# Substitutions in an antibody Fv modelled against a putative restriction endonuclease domain-containing protein from Eubacteriales

Target sequence: MFSCEVYHAPFGVRLFKQAGDKPEDVNTVVEPDISVVCNQDKLDKYGCRGAPDMVIEILSQSSLRHDRLVKLNLYQRAGVREYWIVDLENRAVQVFLLDDIGYLRIYEEYGQKDVAKVHVLEGCFIELEKVFS

Starting Fv, with the heavy chain (HC) and light chain (LC) each numbered sequentially: VH: EVQLLESGGGLVQPGGSLRLSCAASGFTNRPYFVMWVRQAPGKGLEWVSGINDKGGEPVYADSVKGRFTISRDNSKNTLYLQMNSLRAEDTAVYYCAYSLSDKDGELVEEIWGQGTMVTVSS VL: DIQMTQSPSTLSASVGDRVTITCRASQSVFSDLAWYQQKPGKAPKLLIYKASTLQSGVPSRFSGSGSGTEFTLTISSLQPDDFATYYCQQDFTAITFGQGTKVEIK

All structures were predicted, and the effect of each substitution was inferred from the computed interface rather than measured.

1. HC Leu107 to Gln left the ranking about level with the starting design. The leucine, in CDR-H3, had only grazed target Arg65, and the polar glutamine made no consistent contact with the target. The position apparently had little to lose, and the starting sequence remained the working design.

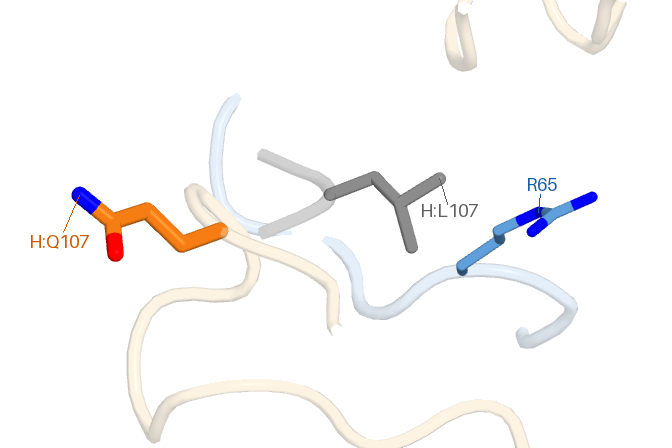
HC Leu107 to Gln beside target Arg65, with the old side chain in gray, the new one in orange and target residues in blue, as in all close-ups. Each close-up shows one of several predicted models, with close polar atoms joined by dashes; the text follows the consensus of the predictions, so the two can differ.

2. LC Phe92 to Leu improved the modelled interface. The CDR-L3 phenylalanine had rested against target Arg68, Gln94 and Phe96, whereas the leucine kept only Phe96. Elsewhere, HC Leu107 settled against target Arg65. A smaller, more flexible hydrophobic side chain may have fitted this surface more easily than a rigid ring, although the contacts alone did not explain the gain. This variant became the working design.

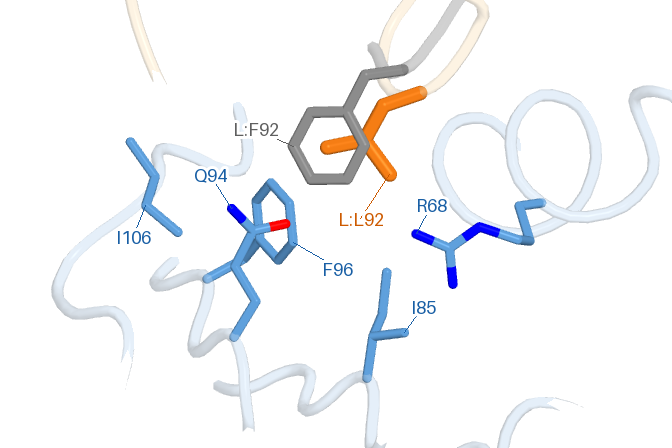
LC Phe92 to Leu, with target Arg68, Ile85, Gln94, Phe96 and Ile106.

3. HC Glu57 to Arg was expected to reduce affinity. In CDR-H2, the glutamate had lain along Leu74 and Arg77 of the target helix and formed a salt bridge with Arg77. The arginine lost these contacts and leaned on target Thr28 instead. Reversing the charge removed an ion pair and probably drove the side chain away from the positive Arg77. HC Glu57 was retained.

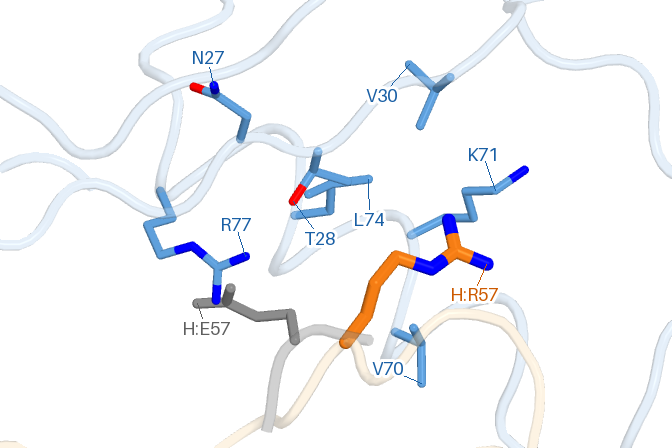
HC Glu57 to Arg, with target residues including Thr28, Leu74 and Arg77.

4. HC Met35 to Asn had a neutral predicted effect. The CDR-H1 methionine had been marginally in contact with target His66, and the asparagine formed a hydrogen bond to it. The light chain contacts also rearranged: LC Phe30 exchanged target Glu109 for Leu59 and Asp87, and LC Leu92 exchanged target Phe96 for Arg68. The added hydrogen bond brought no net benefit, and the working design was unchanged.

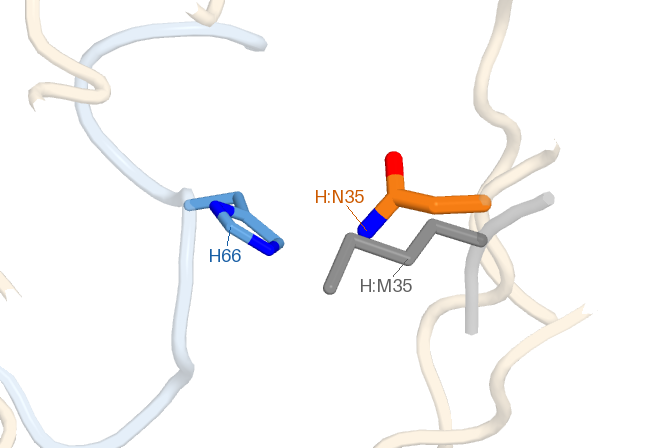
HC Met35 to Asn, with target His66.

5. With HC Leu107 to Tyr, the variant ranked about the same as the working design. The leucine's packing against target Arg65 disappeared, and the aromatic replacement found no lasting partner. Together with the earlier glutamine variant, this suggested that position 107 contributed little to holding Arg65. The substitution was not adopted.

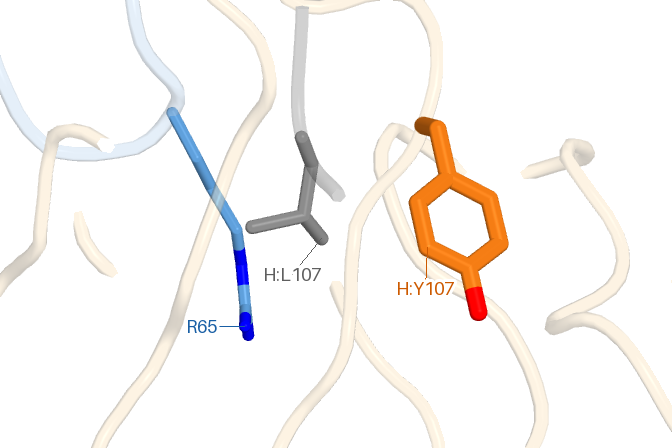
HC Leu107 to Tyr, with target Arg65.

6. HC Ser99 to Phe and HC Ser101 to Thr, made together, caused the modelled interface to deteriorate. Both CDR-H3 serines had sat at the edge of contact with the target loop, Ser99 near Arg65 and His66 and Ser101 near Leu64 and Arg65. The phenylalanine now pressed against His66 and the threonine against Leu64, while LC Asp91 gained a salt bridge with target Arg65. However, HC Pro31 lost target Leu64 and HC Val59 lost target Leu69. The added bulk may have disturbed the seating of the heavy chain, but the two effects could not be separated. Both serines were kept.

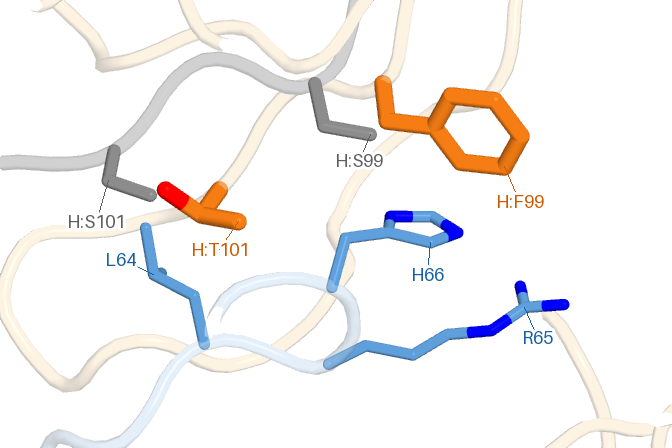
HC Ser99 to Phe and HC Ser101 to Thr, with target Leu64, Arg65 and His66.

7. For LC Leu92 to Trp combined with LC Ala94 to Tyr, the predicted effect was strongly negative. Previously the leucine had contacted target Phe96 and the alanine had just reached target Leu69. The variant could not be placed reliably on the target, so no new contacts could be assigned. Two large aromatic side chains plausibly overcrowded CDR-L3, though neither could be blamed individually. The pair was discarded.

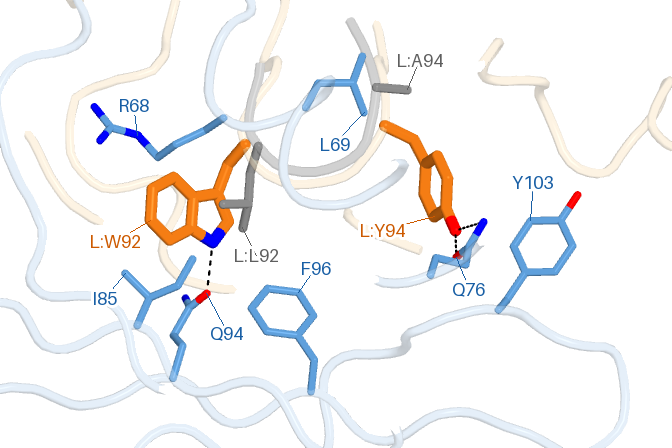
LC Leu92 to Trp and LC Ala94 to Tyr, with target residues including Arg68, Leu69 and Phe96.

8. HC Asp104 to Lys together with LC Thr93 to Lys was expected neither to help nor to hurt. The CDR-H3 aspartate had skimmed target Gln61 and Ser62, and its replacement made no persistent contact. In CDR-L3, the threonine had touched target Leu72 and Phe96. Its lysine replacement kept Leu72 and hydrogen-bonded to the backbone of target Leu104, but brought a positive charge close to target Arg105. HC Leu107 also lost target Arg65, and LC Phe30 lost target Glu109. The gains and losses may have cancelled, and neither substitution was carried forward.

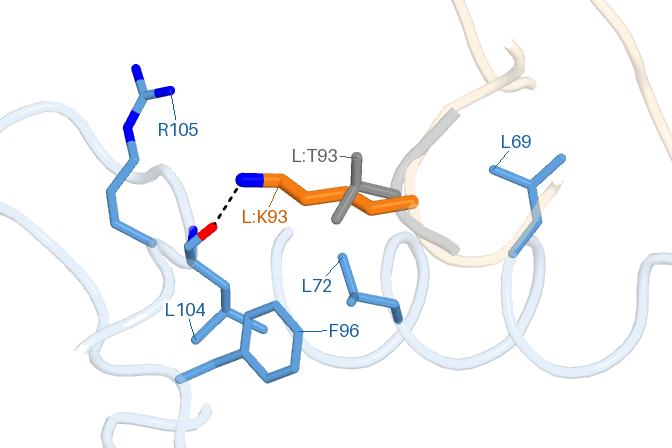
LC Thr93 to Lys, with target Leu69, Leu72, Phe96, Leu104 and Arg105.

9. HC Asp102 to Gly made no appreciable difference to the ranking. This CDR-H3 aspartate had only brushed target Leu64, and the glycine had no regular contact. LC Tyr49 came against target Arg65 as HC Leu107 left it, while HC Glu57 lost target Leu74 and HC Val59 lost target Leu69. The aspartate side chain appeared dispensable, but its removal offered no advantage and the working design stood.

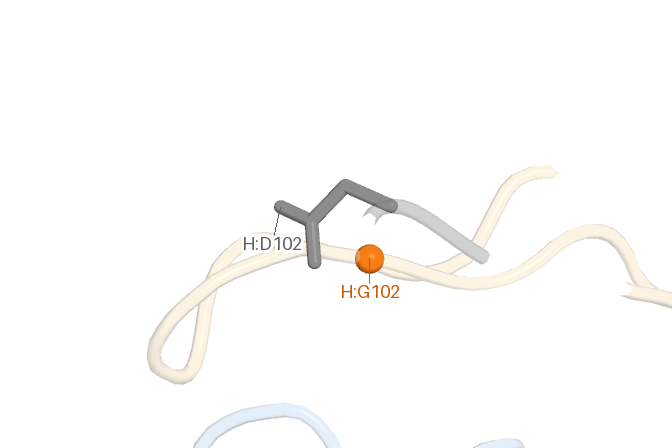
HC Asp102 to Gly, with the old binder overlaid on the new pose and no target residue near enough to be drawn.

10. HC Asn52 to Asp and HC Gly55 to Leu were jointly expected to enhance affinity. Both lay in CDR-H2. The asparagine had been loosely in touch with target Asp67 and Val70, whereas the aspartate packed against Val70. The glycine had made no stable contact, and the leucine reached lightly toward target Thr28, Val30, Val70, Lys71 and Leu74. LC Tyr49 replaced HC Leu107 against target Arg65, and LC Leu92 gained target Arg68. The leucine may have begun to cover a largely nonpolar patch, and the aspartate may have suited the basic residues along the helix, but no variant isolated either contribution. Both substitutions entered the working design.

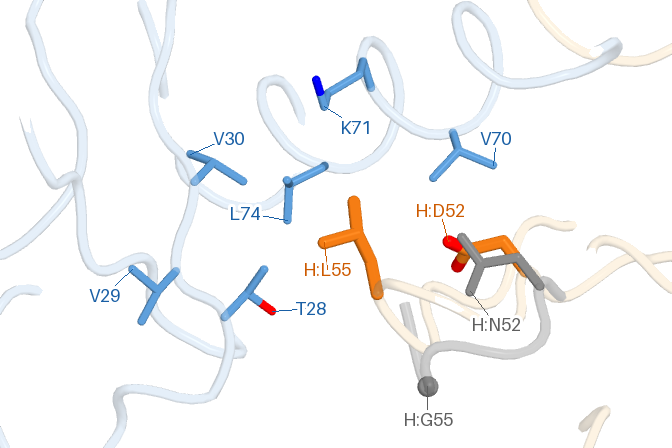
HC Asn52 to Asp and HC Gly55 to Leu, with the old binder overlaid on the new pose and target Thr28, Val29, Val30, Val70, Lys71 and Leu74.

11. LC Tyr49 to Phe left the modelled interface about as good as before. Either ring at this framework position lay against target Arg65, which suggested that the hydroxyl was not needed for the contact. HC Trp47 gained a contact with target Leu69, without evident benefit. The tyrosine was retained.

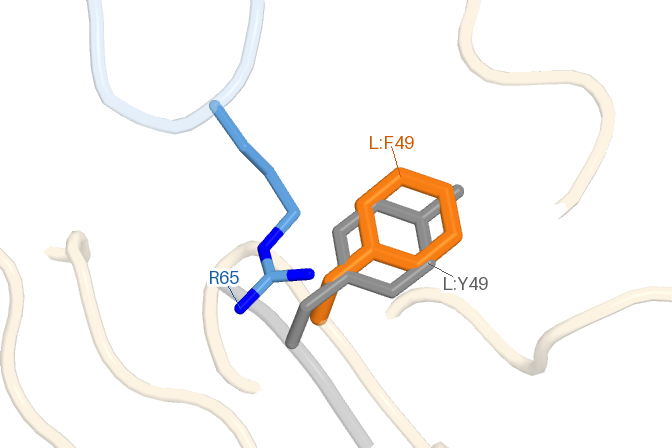
LC Tyr49 to Phe, with target Arg65.

12. The variant carrying HC Phe33 to Thr and HC Glu57 to Trp ranked far worse. The CDR-H1 phenylalanine had spanned target His66 and Val70, while the threonine instead met target Leu64 and hydrogen-bonded to the backbone of Arg65. In the working design, the glutamate had contacted target Val70, Leu74 and Arg77, with a hydrogen bond to Asn73 and a salt bridge to Arg77. The tryptophan covered Asn73, Leu74 and Arg77 but made neither polar interaction. The binder shifted on the target, separating LC Leu46 and Tyr49 from target Arg65 and LC Leu92 from target Arg68. Loss of the salt bridge probably contributed, as with arginine at position 57, but the share due to the missing HC Phe33 ring was unknown. Neither substitution was kept.

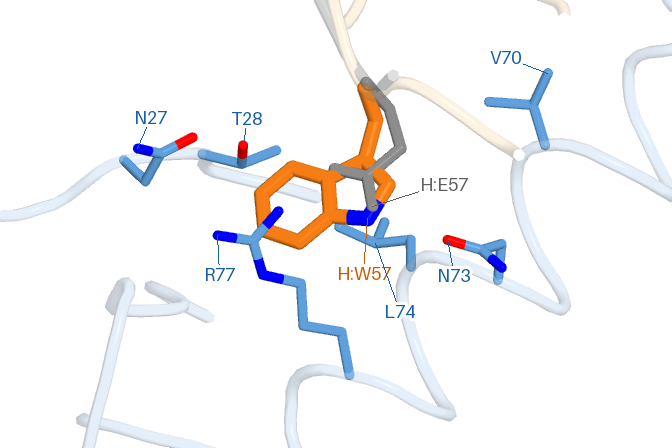
HC Glu57 to Trp, with target residues including Val70, Asn73, Leu74 and Arg77.

13. The predicted effect of LC Ala94 to Gln was negligible. Like the alanine, the glutamine only skirted target Leu69, and HC Tyr32 picked up a contact with target Arg65. This CDR-L3 position therefore seemed to accept a longer, flexible side chain without making use of it. The alanine stayed.

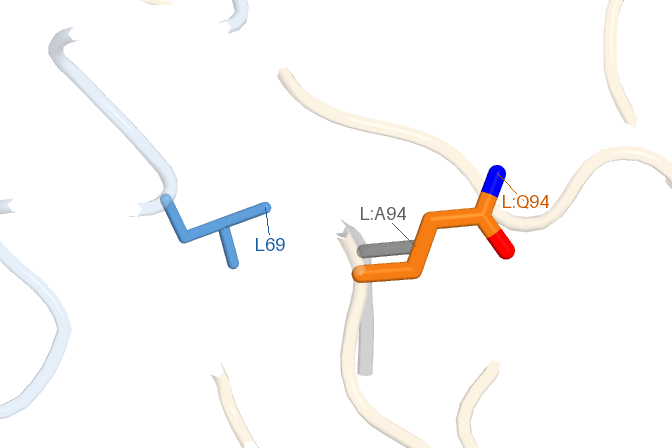
LC Ala94 to Gln, with target Leu69.

14. After LC Ile95 to Leu, expected affinity was essentially unchanged. Both isomers sat against target Leu69, so this CDR-L3 contact appeared indifferent to where the aliphatic side chain branched. The working design kept isoleucine.

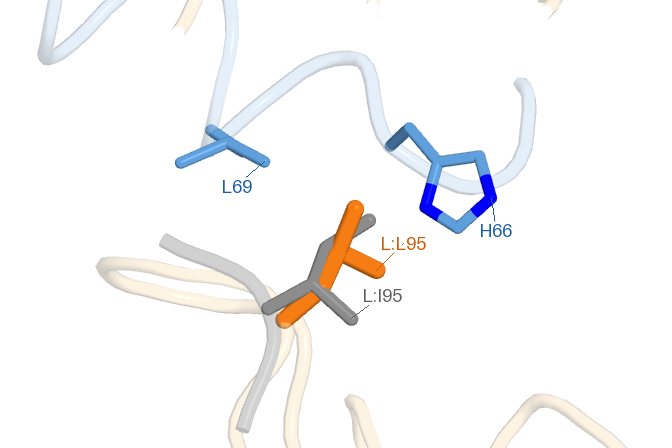
LC Ile95 to Leu, with target His66 and Leu69.

15. HC Asp52 to Ile paired with HC Ser99 to Ile was expected to hurt. Isoleucine at 52 preserved the aspartate's contact with target Val70 and added Asn73, while isoleucine at 99, like the serine, scarcely reached target His66. HC Phe33 moved from target Val70 to Leu69, and HC Glu57 lost target Val70 and Leu74, although HC Leu55 gained Leu74. The branched side chains may have displaced their neighbours from the helix, or the lost negative charge may have mattered. Their separate effects were unresolved, and neither was adopted.

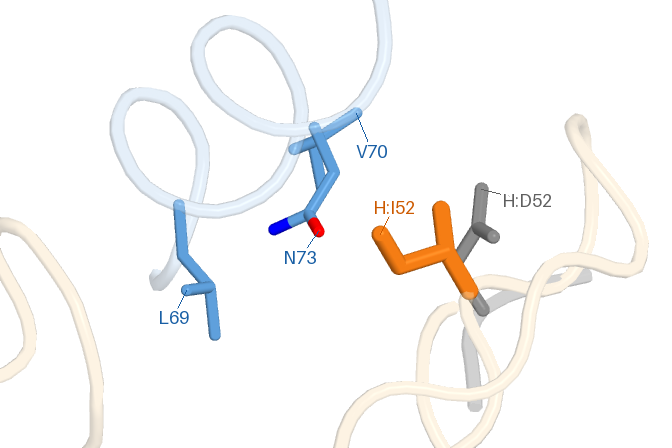
HC Asp52 to Ile, with the old binder overlaid on the new pose and target Leu69, Val70 and Asn73.

The best design overall was variant 10, which carried LC Phe92 to Leu, HC Asn52 to Asp and HC Gly55 to Leu. It ranked far better than the starting design, and its interface was predicted with moderate confidence.

Final sequence: VH: EVQLLESGGGLVQPGGSLRLSCAASGFTNRPYFVMWVRQAPGKGLEWVSGIDDKLGEPVYADSVKGRFTISRDNSKNTLYLQMNSLRAEDTAVYYCAYSLSDKDGELVEEIWGQGTMVTVSS VL: DIQMTQSPSTLSASVGDRVTITCRASQSVFSDLAWYQQKPGKAPKLLIYKASTLQSGVPSRFSGSGSGTEFTLTISSLQPDDFATYYCQQDLTAITFGQGTKVEIK

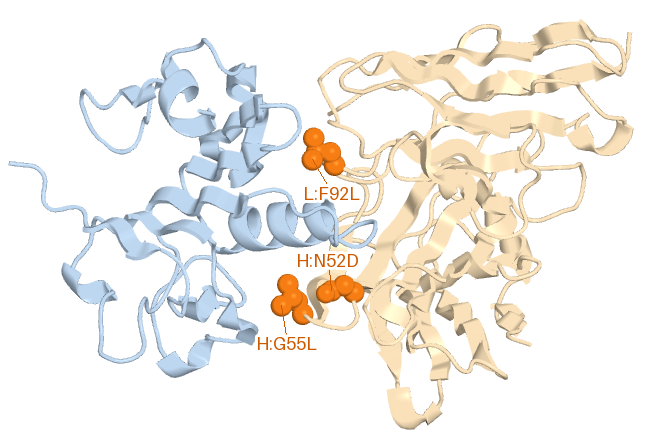
The final complex, with the target in pale blue, the binder in pale orange and the side chains that differ from the start as orange spheres.

The predictions favored a binder that met the target's arginines with acidic side chains and the nonpolar residues between them with closely fitted packing. Target Arg65 formed a salt bridge with HC Glu110 and hydrogen bonds with LC Tyr36 and Gln89, and was flanked by LC Leu46 and a ring at LC position 49. Target Arg68 paired with LC Asp32, and target His66 was held by LC Asp91 and HC Phe33. Most of these binder residues were never varied, so their importance rested on the modelled contacts. The evidence was more direct for HC Glu57 opposite target Arg77, since both variants that replaced it ranked worse.

Along the target helix, the models favored HC Asp52 and Leu55 as a pair near Val70, and accepted isoleucine or leucine at LC position 95 against Leu69. Leucine was preferred to phenylalanine at LC position 92, while LC Phe30 and Thr93 covered the target strands around Gln94 and Phe96. The substitutions tried at HC positions 35, 102, 104 and 107 offered no predicted gain. The predictions argued against a positive charge facing target Arg77, against replacing HC Phe33 and Glu57 together, and against large aromatics at both LC positions 92 and 94. They also suggested keeping HC position 99 small, although it was enlarged only alongside other substitutions.